# Tuning a nanobody against a bacterial dehydratase

The starting design was a 126-residue nanobody that sat across the strands and neighbouring loops of its target, 3-hydroxylacyl-ACP dehydratase from Acinetobacter.

Target sequence: MNINENASQYIPHEAPMVFVDDLIEIFDQGALASLTIRPELLFCTAQGLPSWTSIELMAQTISAYSGRNGRQRGHTPRIGFLLGTRKLNLPVAFFELGSTLIIRIEQQYLHEGLGQFACEIEYQAHKISALLSVYEPTVDQDNKENT

Starting nanobody: QVQLVESGGALVQPGGSLRLSCAASGFTDRIYAMRWYRQAPGKEREWVAAIHIVFNFTTYEDSVKGRFTISRDDARNTVYLQMNSLKPEDTAVYYCAASTPVPGAKRDRAIPYVHWGQGTQVTVSS

Here is the predicted structure of the unmutated complex.
């Protein structure tokens, strides 16, 4: 489903910790998001956004995807936990100012709040990829610790 | 300047086949996906198929899966929709669309992120 939704509405983060700009597409088992590199982003320098932030970009995309699914069931955004990452490849050191990243996440496994996602970022001709393992508690509607 | 040109719409009999083409030109922004939509008379426009160029995969609406195939010619920035086993319910104007990334922060909502062609008529009738 092609969409154009601000991602921050689906995650518990606050500025300046919100990196991802928009959810641009939703699939049954995944999403695409976008981010334009702006100098106001946390950790951004004159060289651009350090590419090691890729894990946070992927995690925020997962959080927005999960938060959107939760809102469709009447839930508020909740804190998820990044448990680990594997196979991270960083072909560049920085994402340059003014560039737009496209972030893809695909759910490979989800059971009782434990999820594994295959994640990619397209930056110019480069692809950054990783496998992310995450945990989001699946309890009923009684935990509203994020505002 | 930005242009999407569909071609190949025709009248065909039920069970027949048809191939649509869409050529994209004049884009300065990255196209990350090209898509087919259709609109039957008196109905809302509905998504049919997409080819994701950046991440290299295809998706289909359930009602066309197994009958329609989207593909592209890398060299010419052209996508195709091969339509087999056509049914009267496939009768519609078919639109090509191209998706570009949205501007960051959404401060200028007038900048389009989906670009549309003019459409081509497909009629499935005995």
């Amino acid at each position: 489903m092609n969409i154009n939704e601000n991602a921050s509405q689906y995650i518990p983060h606050e500025a300046p910790m919100v990196f991802v700009d928009d959810l641009i597409e939703i699939f049954d088992q995944g999403a695409l998001a976008s981010l334009t590199i702006r100098p106001e982003l946390l950790f951004c320098t004159a060289q651009g956004l350090p590419s090691w932030t890729s894990i946070e970009l992927m995690a925020q995309t997962i959080s927005a995807y999960s938060g959107r699914n939760g809102r469709q069931r009447g839930h508020t955004p909740r804190i998820g936990f990044l448990l680990g990452t594997r196979k991270l490849n960083l072909p560049v050191a920085f994402f340059e100012l003014g560039s737009t990243l496209i972030i893809r996440i695909e759910q490979q496994y989800l059971h009782e709040g434990l999820g594994q996602f295959a994640c990619e970022i397209e930056y110019q001709a480069h692809k950054i990829s990783a496998l992310l393992s995450v945990y989001e508690p699946t309890v009923d509607q009684d935990n509203k610790e994020n505002t | 300047q930005v242009q999407l040109v569909e071609s190949g719409g025709a009248l065909v009999q039920p069970g027949g086949s048809l191939r649509l083409s869409c050529a994209a030109s004049g884009f300065t922004d990255r196209i990350y996906a090209m898509r087919w939509y259709r609109q039957a008379p008196g109905k809302e426009r509905e998504w049919v198929a997409a080819i994701h160029i950046v991440f290299n995969f295809t998706t289909y609406e359930d009602s066309v899966k197994g009958r329609f195939t989207i593909s592209r010619d890398d060299a010419r920035n052209t996508v195709y929709l091969q339509m087999n086993s056509l049914k009267p319910e496939d009768t519609a104007v078919y639109y090509c669309a191209a998706s570009t990334p949205v501007p960051g922060a959404k401060r200028d909502r007038a900048i389009p992120y989906v670009h549309w062609g003019q459409g081509t008529q497909v009629t499935v009738s005995s």

All structures and binding outcomes here were computed rather than measured. Residues are numbered sequentially along each chain, not by an antibody scheme.

Each of the nanobody's binding loops met the target. CDR1 spanned a hydrophobic patch and formed salt bridges with target Glu25 and Glu122. CDR2 lay against target Phe27, Leu32, Ile102 and Arg104, while CDR3 reached Thr36, Thr100 and the target's N-terminus. Each step modified the working design, meaning the best one so far, and was compared with it.

## 1. Y113K

Lysine replaced CDR3 Tyr113, which had rested against target Ile3 and Asn4. The variant was predicted to bind less strongly than the working design and was set aside. No reliable pose emerged, but a flexible, charged chain may have been a poor substitute for the ring's flat surface.

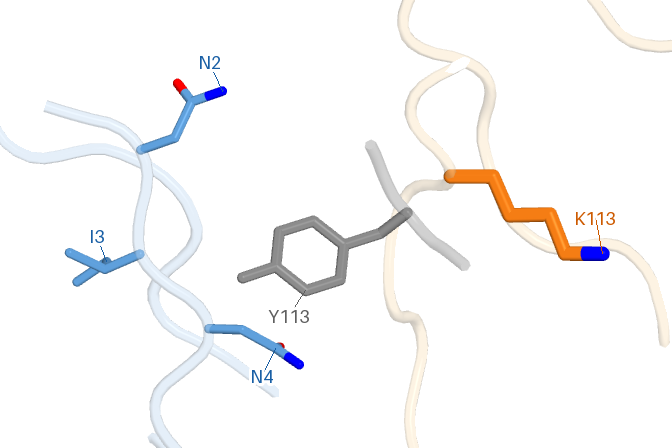
Y113K beside target Asn2, Ile3 and Asn4, with the old side chain gray, the new one orange and target residues blue. Dashes in these pictures mark polar contacts in a single prediction; some don't hold up in repeat predictions, and the text doesn't count them.

## 2. H52Y

CDR2 His52, which hydrogen-bonded to target Glu25 and touched Phe27, became tyrosine. After this replacement, the predicted affinity was higher, and H52Y entered the working design.

Tyr52 kept both interactions and added packing against target Glu25 and Leu32, although binder Arg30 and Tyr32 lost touch with target Ile102. The larger ring probably covered the hydrophobic surface better while still offering the carboxylate a hydrogen bond.

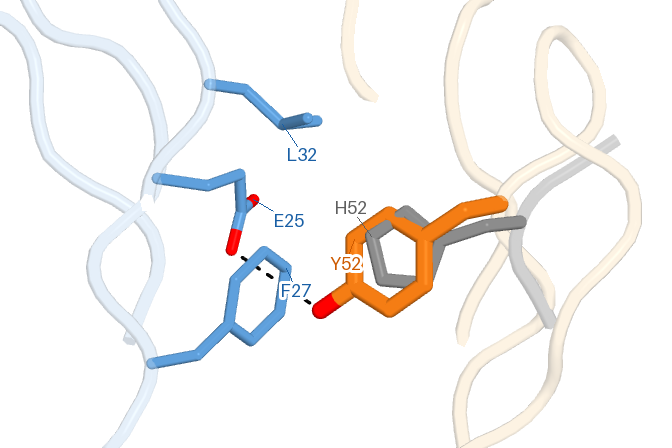
H52Y with target Glu25, Phe27 and Leu32.

## 3. F55Y

This replacement added a hydroxyl to CDR2 Phe55, which nestled among target Leu32, Ile102, Arg104, Glu120 and Glu122. Carrying F55Y, the modelled complex appeared much less stable, so phenylalanine stayed. The variant could not be placed with confidence. The site may have lacked room for the hydroxyl, or buried it without a suitable partner.

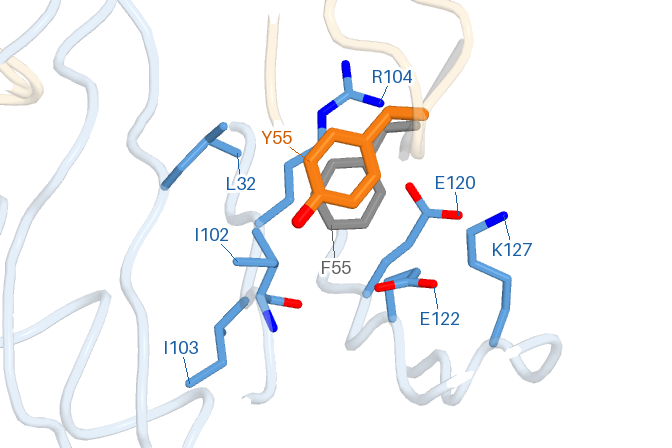
F55Y laid onto the earlier design's pose, among target Leu32, Ile102, Arg104, Glu120 and Glu122.

## 4. R35G

CDR1 Arg35, which touched target Asn2 and formed a salt bridge with Glu25, was cut back to glycine. Binding was expected to fall sharply, and the replacement was dropped. There was no dependable pose to inspect, but glycine cannot supply the salt bridge and may also have loosened the backbone.

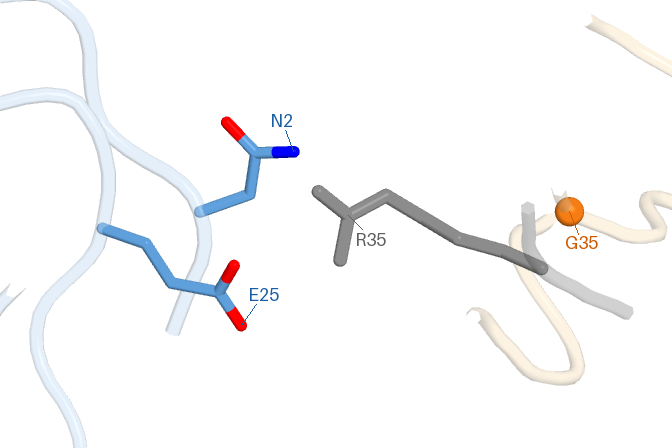
R35G with target Asn2 and Glu25.

## 5. R35F

The same binder arginine, still next to target Asn2 and Glu25, was exchanged for phenylalanine. Checked in silico, this looked like a major downgrade, and Arg35 remained. The pose was again uncertain. With both a tiny and a bulky neutral residue faring badly, arginine's charge and reach seemed the likely requirements.

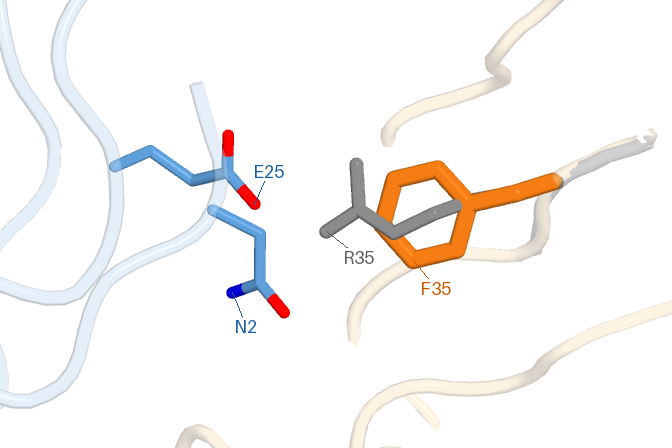
R35F laid onto the earlier design's pose, beside target Asn2 and Glu25.

## 6. Y52N

Asparagine replaced binder Tyr52, which had hydrogen-bonded to target Glu25 and lain against Phe27 and Leu32. The variant was predicted to bind far less strongly and was discarded. It gave no trustworthy pose. Asparagine can donate hydrogen bonds, but was probably too short to span this site.

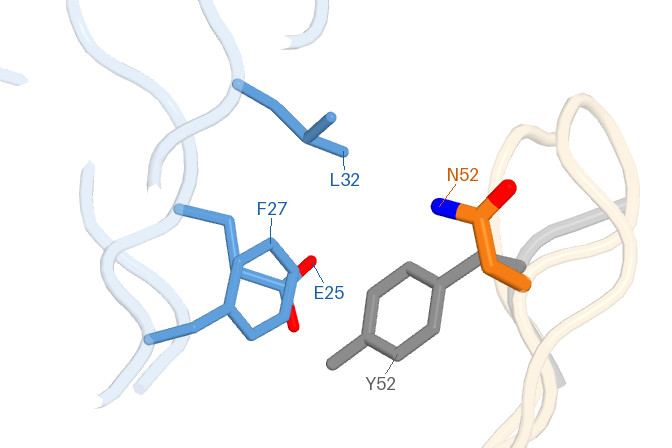
Y52N with target Glu25, Phe27 and Leu32.

## 7. Y32V

CDR1 Tyr32 became valine. On the target, the tyrosine had hydrogen-bonded to Asn2, Glu25 and the Ile24 backbone, and packed against Ile24 and Leu32. After Y32V, the computed affinity was much lower, so Tyr32 was retained. No clear binding mode emerged, though valine's shorter reach and lack of a hydroxyl offered a plausible reason.

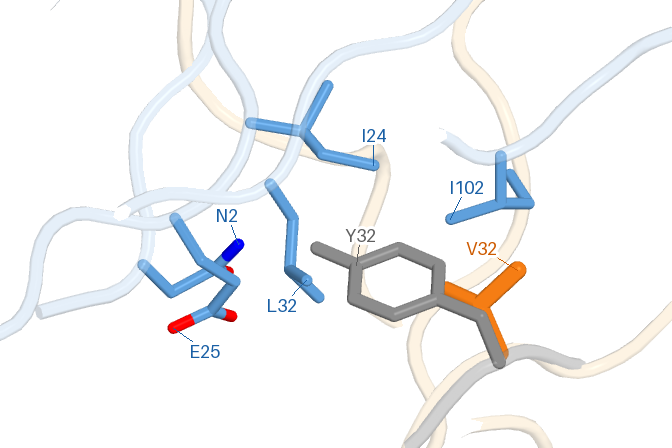
Y32V laid onto the earlier design's pose, near target Asn2, Ile24, Glu25, Leu32 and Ile102.

## 8. Y52R

Arginine took the place of binder Tyr52 beside target Glu25, Phe27 and Leu32. The modelled complex appeared far less stable, and the working design stood. The variant's placement was unresolved. A positive charge might seem attractive near a glutamate, but it apparently could not make up for the ring's fit.

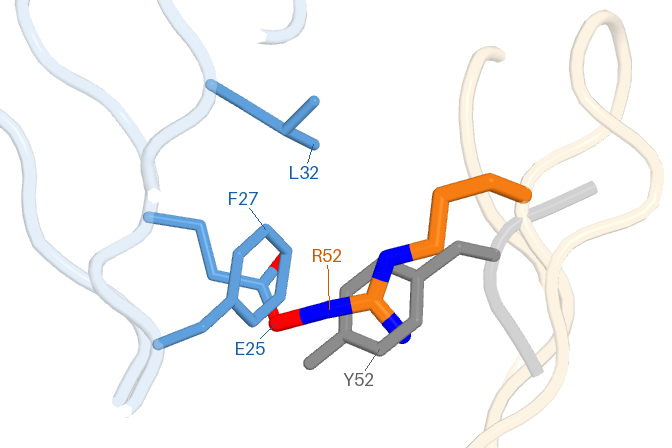
Y52R with target Glu25, Phe27 and Leu32.

## 9. Y52V

Binder Tyr52, with its hydrogen bond to target Glu25 and packing against Phe27 and Leu32, next became valine. Binding was expected to fall steeply, and tyrosine was kept.

Val52 still touched target Phe27 and Leu32 but no longer engaged Glu25. A new salt bridge between binder Arg107 and target Asp21 did not rescue the variant. Hydrophobic contact alone seemed insufficient at position 52.

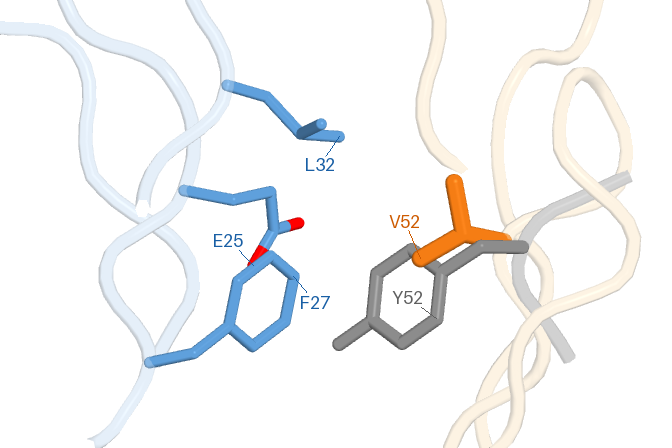
Y52V with target Glu25, Phe27 and Leu32.

## 10. R35H/Y52F/Y113E

These replacements involved every binding loop. Binder Arg35 had contacted target Asn2 and Glu25, Tyr52 had met Glu25, Phe27 and Leu32, and Tyr113 had leaned on Asn4. In silico, the combination looked like a severe downgrade and was not adopted.

No credible pose was found. Weaker polar pairing with target Glu25 was a possible cause, but the loss could not be assigned to any one replacement.

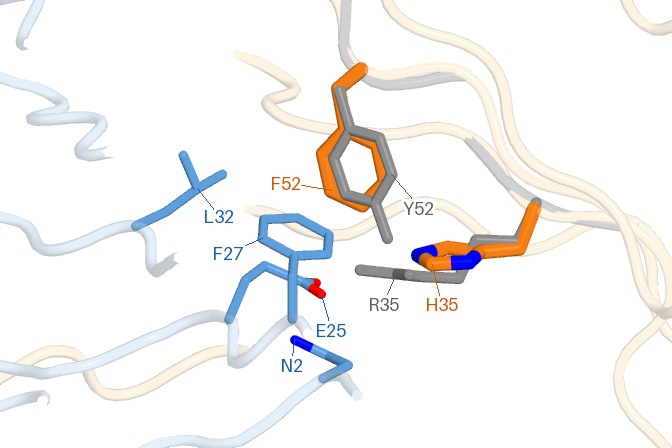
Y52F and R35H laid onto the earlier design's pose, with target Asn2, Glu25, Phe27 and Leu32.

## 11. Y52Q

Glutamine replaced binder Tyr52 at the patch formed by target Glu25, Phe27 and Leu32. The variant was predicted to bind less strongly and was left behind.

Gln52 touched only target Phe27. Binder Tyr32 regained target Ile102 but lost its hydrogen bond to Glu25, and binder Arg109 gained a salt bridge with target Asp22. Those gains may have softened the loss, which was milder than with asparagine, arginine or valine.

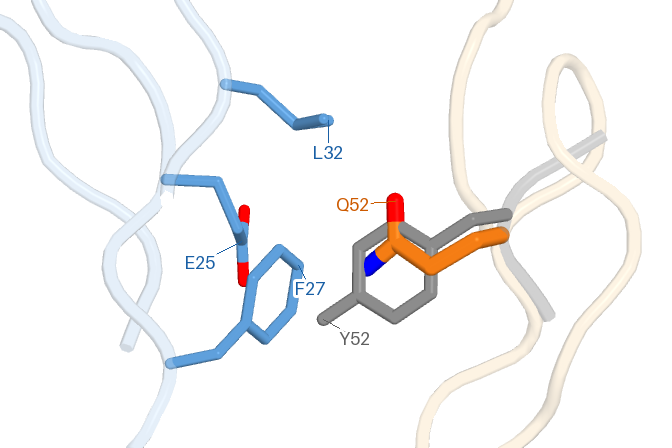
Y52Q with target Glu25, Phe27 and Leu32.

## 12. V54W/A105Y/R107T

Before this step, CDR2 Val54 packed against target Ile102 and Glu122, and its backbone hydrogen-bonded to Lys127. In CDR3, Ala105 grazed target Arg38, and Arg107 formed a salt bridge with target Asp22. After the replacements, the predicted affinity was far lower, and none was kept.

The binding geometry was uncertain. Crowding by the larger rings or removal of the salt bridge could each have contributed.

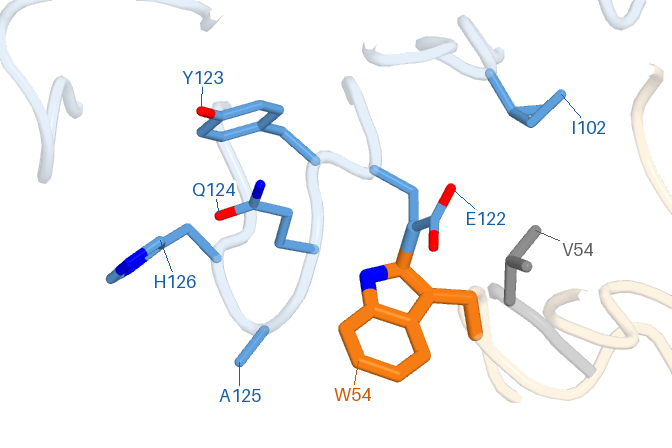
V54W near target Ile102 and the stretch from Glu122 to His126.

## 13. F57S/G104Q/V114L

CDR2 Phe57 had packed against target Phe27 and Arg104. In CDR3, Gly104 had only brushed target Asp21 and Thr36, and Val114 had just reached target Asn2. Carrying all three replacements, the modelled complex appeared more stable, and this variant became the working design.

The pose shifted. Ser57 hydrogen-bonded to target Arg104, while binder Gln104 and Leu114 made no lasting target contact. Binder Val54 gained packing against target Ala125 and Lys127. Binder Tyr32 gained target Ile102 but gave up its Ile24 packing and Glu25 hydrogen bond, and binder Arg35 stopped packing against target Asn2. The new seating may have helped, but this step alone could not separate the replacements.

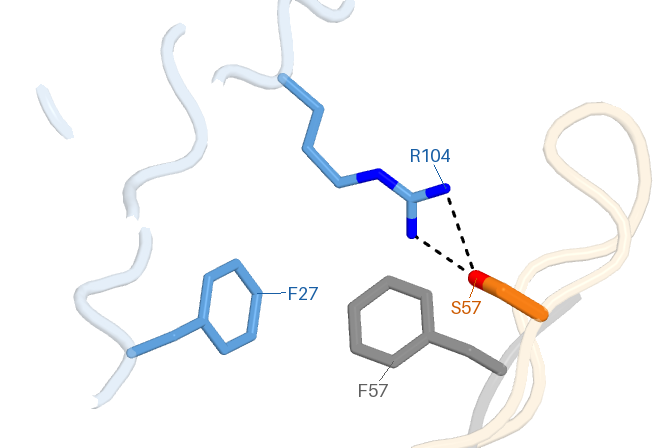
F57S with target Phe27 and Arg104.

## 14. S57F

Binder Ser57, hydrogen-bonded to target Arg104, was returned to phenylalanine. Binding was expected to rise, and Phe57 joined Tyr52, Gln104 and Leu114 in the working design.

The ring again lay against target Phe27 and Arg104. Binder Tyr52 and Phe55 gained contact with target Leu32, and binder Thr59 with target Phe27, although Phe55 lost target Lys127. Aromatic packing seemed worth more here than serine's hydrogen bond. The previous gain therefore probably came from G104Q, V114L or both, though direct contacts did not explain how.

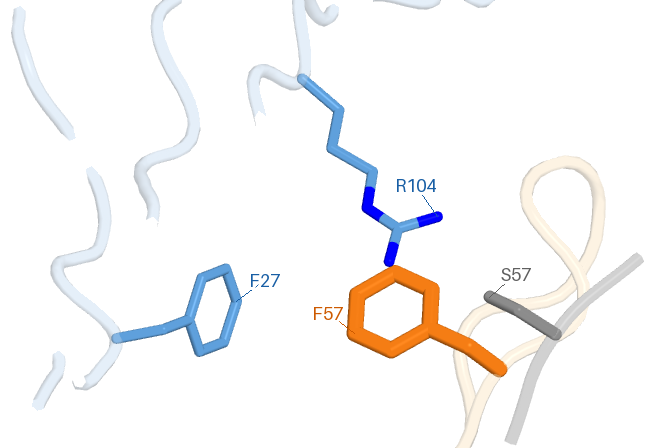
S57F with target Phe27 and Arg104.

## 15. L114H

Histidine replaced CDR3 Leu114, which had no persistent contact with the target. Checked in silico, it looked like a large downgrade, so leucine stayed.

His114 packed against target Asn2 and hydrogen-bonded to it, while binder Tyr37 lost its own bond to that residue. Binder Tyr32 gained contacts with target Ile24, Glu25 and Leu32, but binder Arg30 and Val54 lost packing against target Gln124 and Lys127, respectively. Histidine may have displaced a better arrangement, although these mixed changes did not explain the size of the drop.

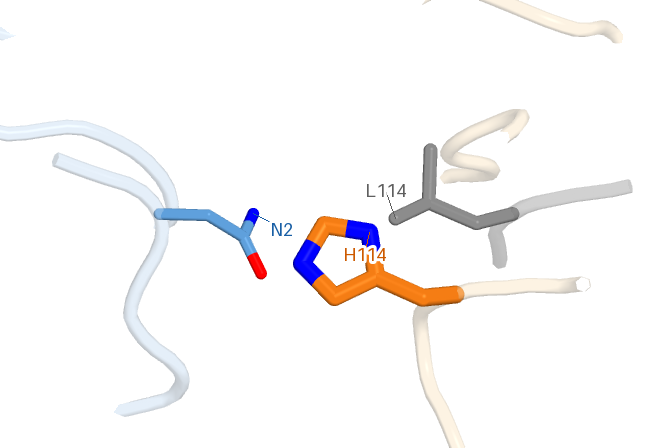
L114H with target Asn2.

## 16. R30K/Y52N/V54Y

Binder Arg30 had formed a salt bridge with target Glu122, hydrogen-bonded to the Gln124 backbone and touched Ala125. Binder Tyr52 had covered target Glu25, Phe27 and Leu32, and Val54 had met target Glu122 and Lys127. The triple variant was predicted to bind much less strongly and was rejected.

It had no convincing pose. Y52N had been costly alone in an earlier background and may have been enough, leaving the other effects unknown.

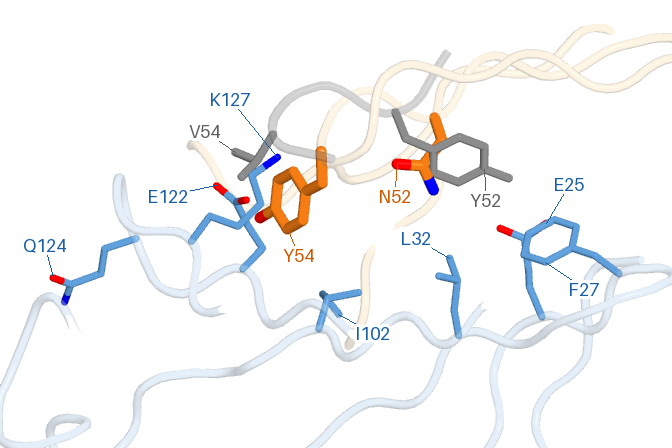
V54Y and Y52N with target Glu25, Phe27, Leu32, Glu122 and Lys127.

## 17. Y52R/F55N/F57I

This step replaced the aromatic residues of CDR2. Tyr52 had contacted target Glu25, Phe27 and Leu32; Phe55 had sat among target Leu32, Ile102, Arg104 and Glu120 to Glu122; and Phe57 had rested on target Phe27 and Arg104. The modelled complex appeared far less stable, and the working design was unchanged.

The variant could not be positioned reliably. It probably lost much of the loop's packing surface, though each replacement's share was unknown.

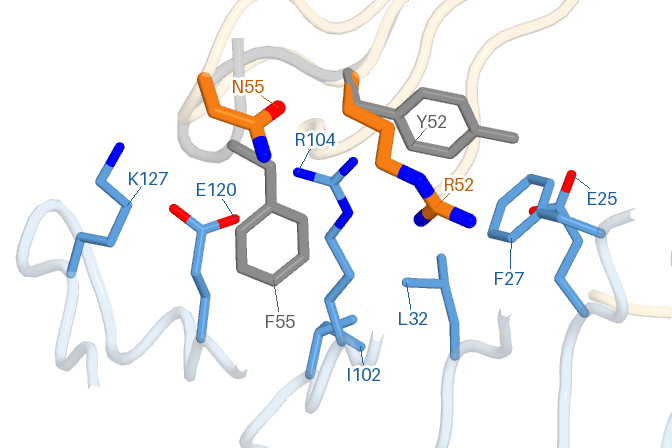
Y52R and F55N laid onto the earlier design's pose, with target Glu25, Phe27, Leu32, Ile102 and Arg104.

## The final design and what this target wants

The best design was that of step 14, differing from the start by H52Y/G104Q/V114L. It was predicted to bind far better than the start, with a confidently modelled interface.

Final nanobody: QVQLVESGGALVQPGGSLRLSCAASGFTDRIYAMRWYRQAPGKEREWVAAIYIVFNFTTYEDSVKGRFTISRDDARNTVYLQMNSLKPEDTAVYYCAASTPVPQAKRDRAIPYLHWGQGTQVTVSS

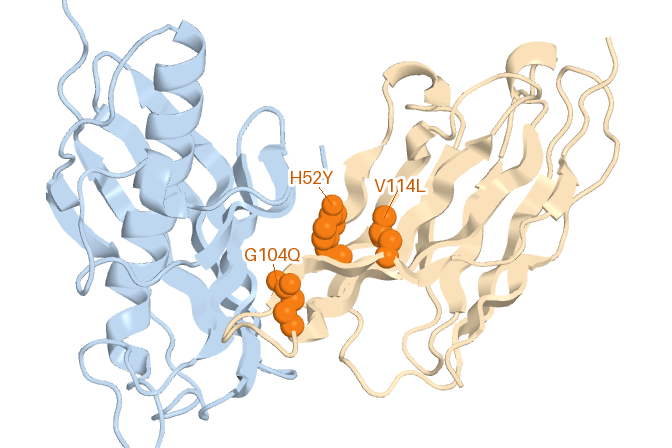
The whole final complex, with the target pale blue, the binder pale orange and side chains that differ from the start as orange spheres.

The predictions favored an aromatic CDR2 over target Phe27, Leu32, Ile102 and Arg104. Binder position 52 did best with tyrosine, which combined ring packing with a hydrogen bond to target Glu25. Phenylalanine was preferred to tyrosine at 55 and to serine at 57. In CDR1, the predictions favored tyrosine over valine at 32, and arginine at 35 to pair with target Glu25.

Around this core, binder Arg30 and Arg109 formed salt bridges with target Glu122 and Asp22, respectively, and binder Val54 packed against target Glu122 and Lys127, though none was tested alone. Binder Gln104 and Leu114 were favored as a pair, perhaps through their effect on the shape of CDR3.

The replacements to avoid, by these predictions, were those that removed the charge at binder position 35, took the ring from 32 or 52, added a hydroxyl at 55, or put lysine at 113 or histidine at 114.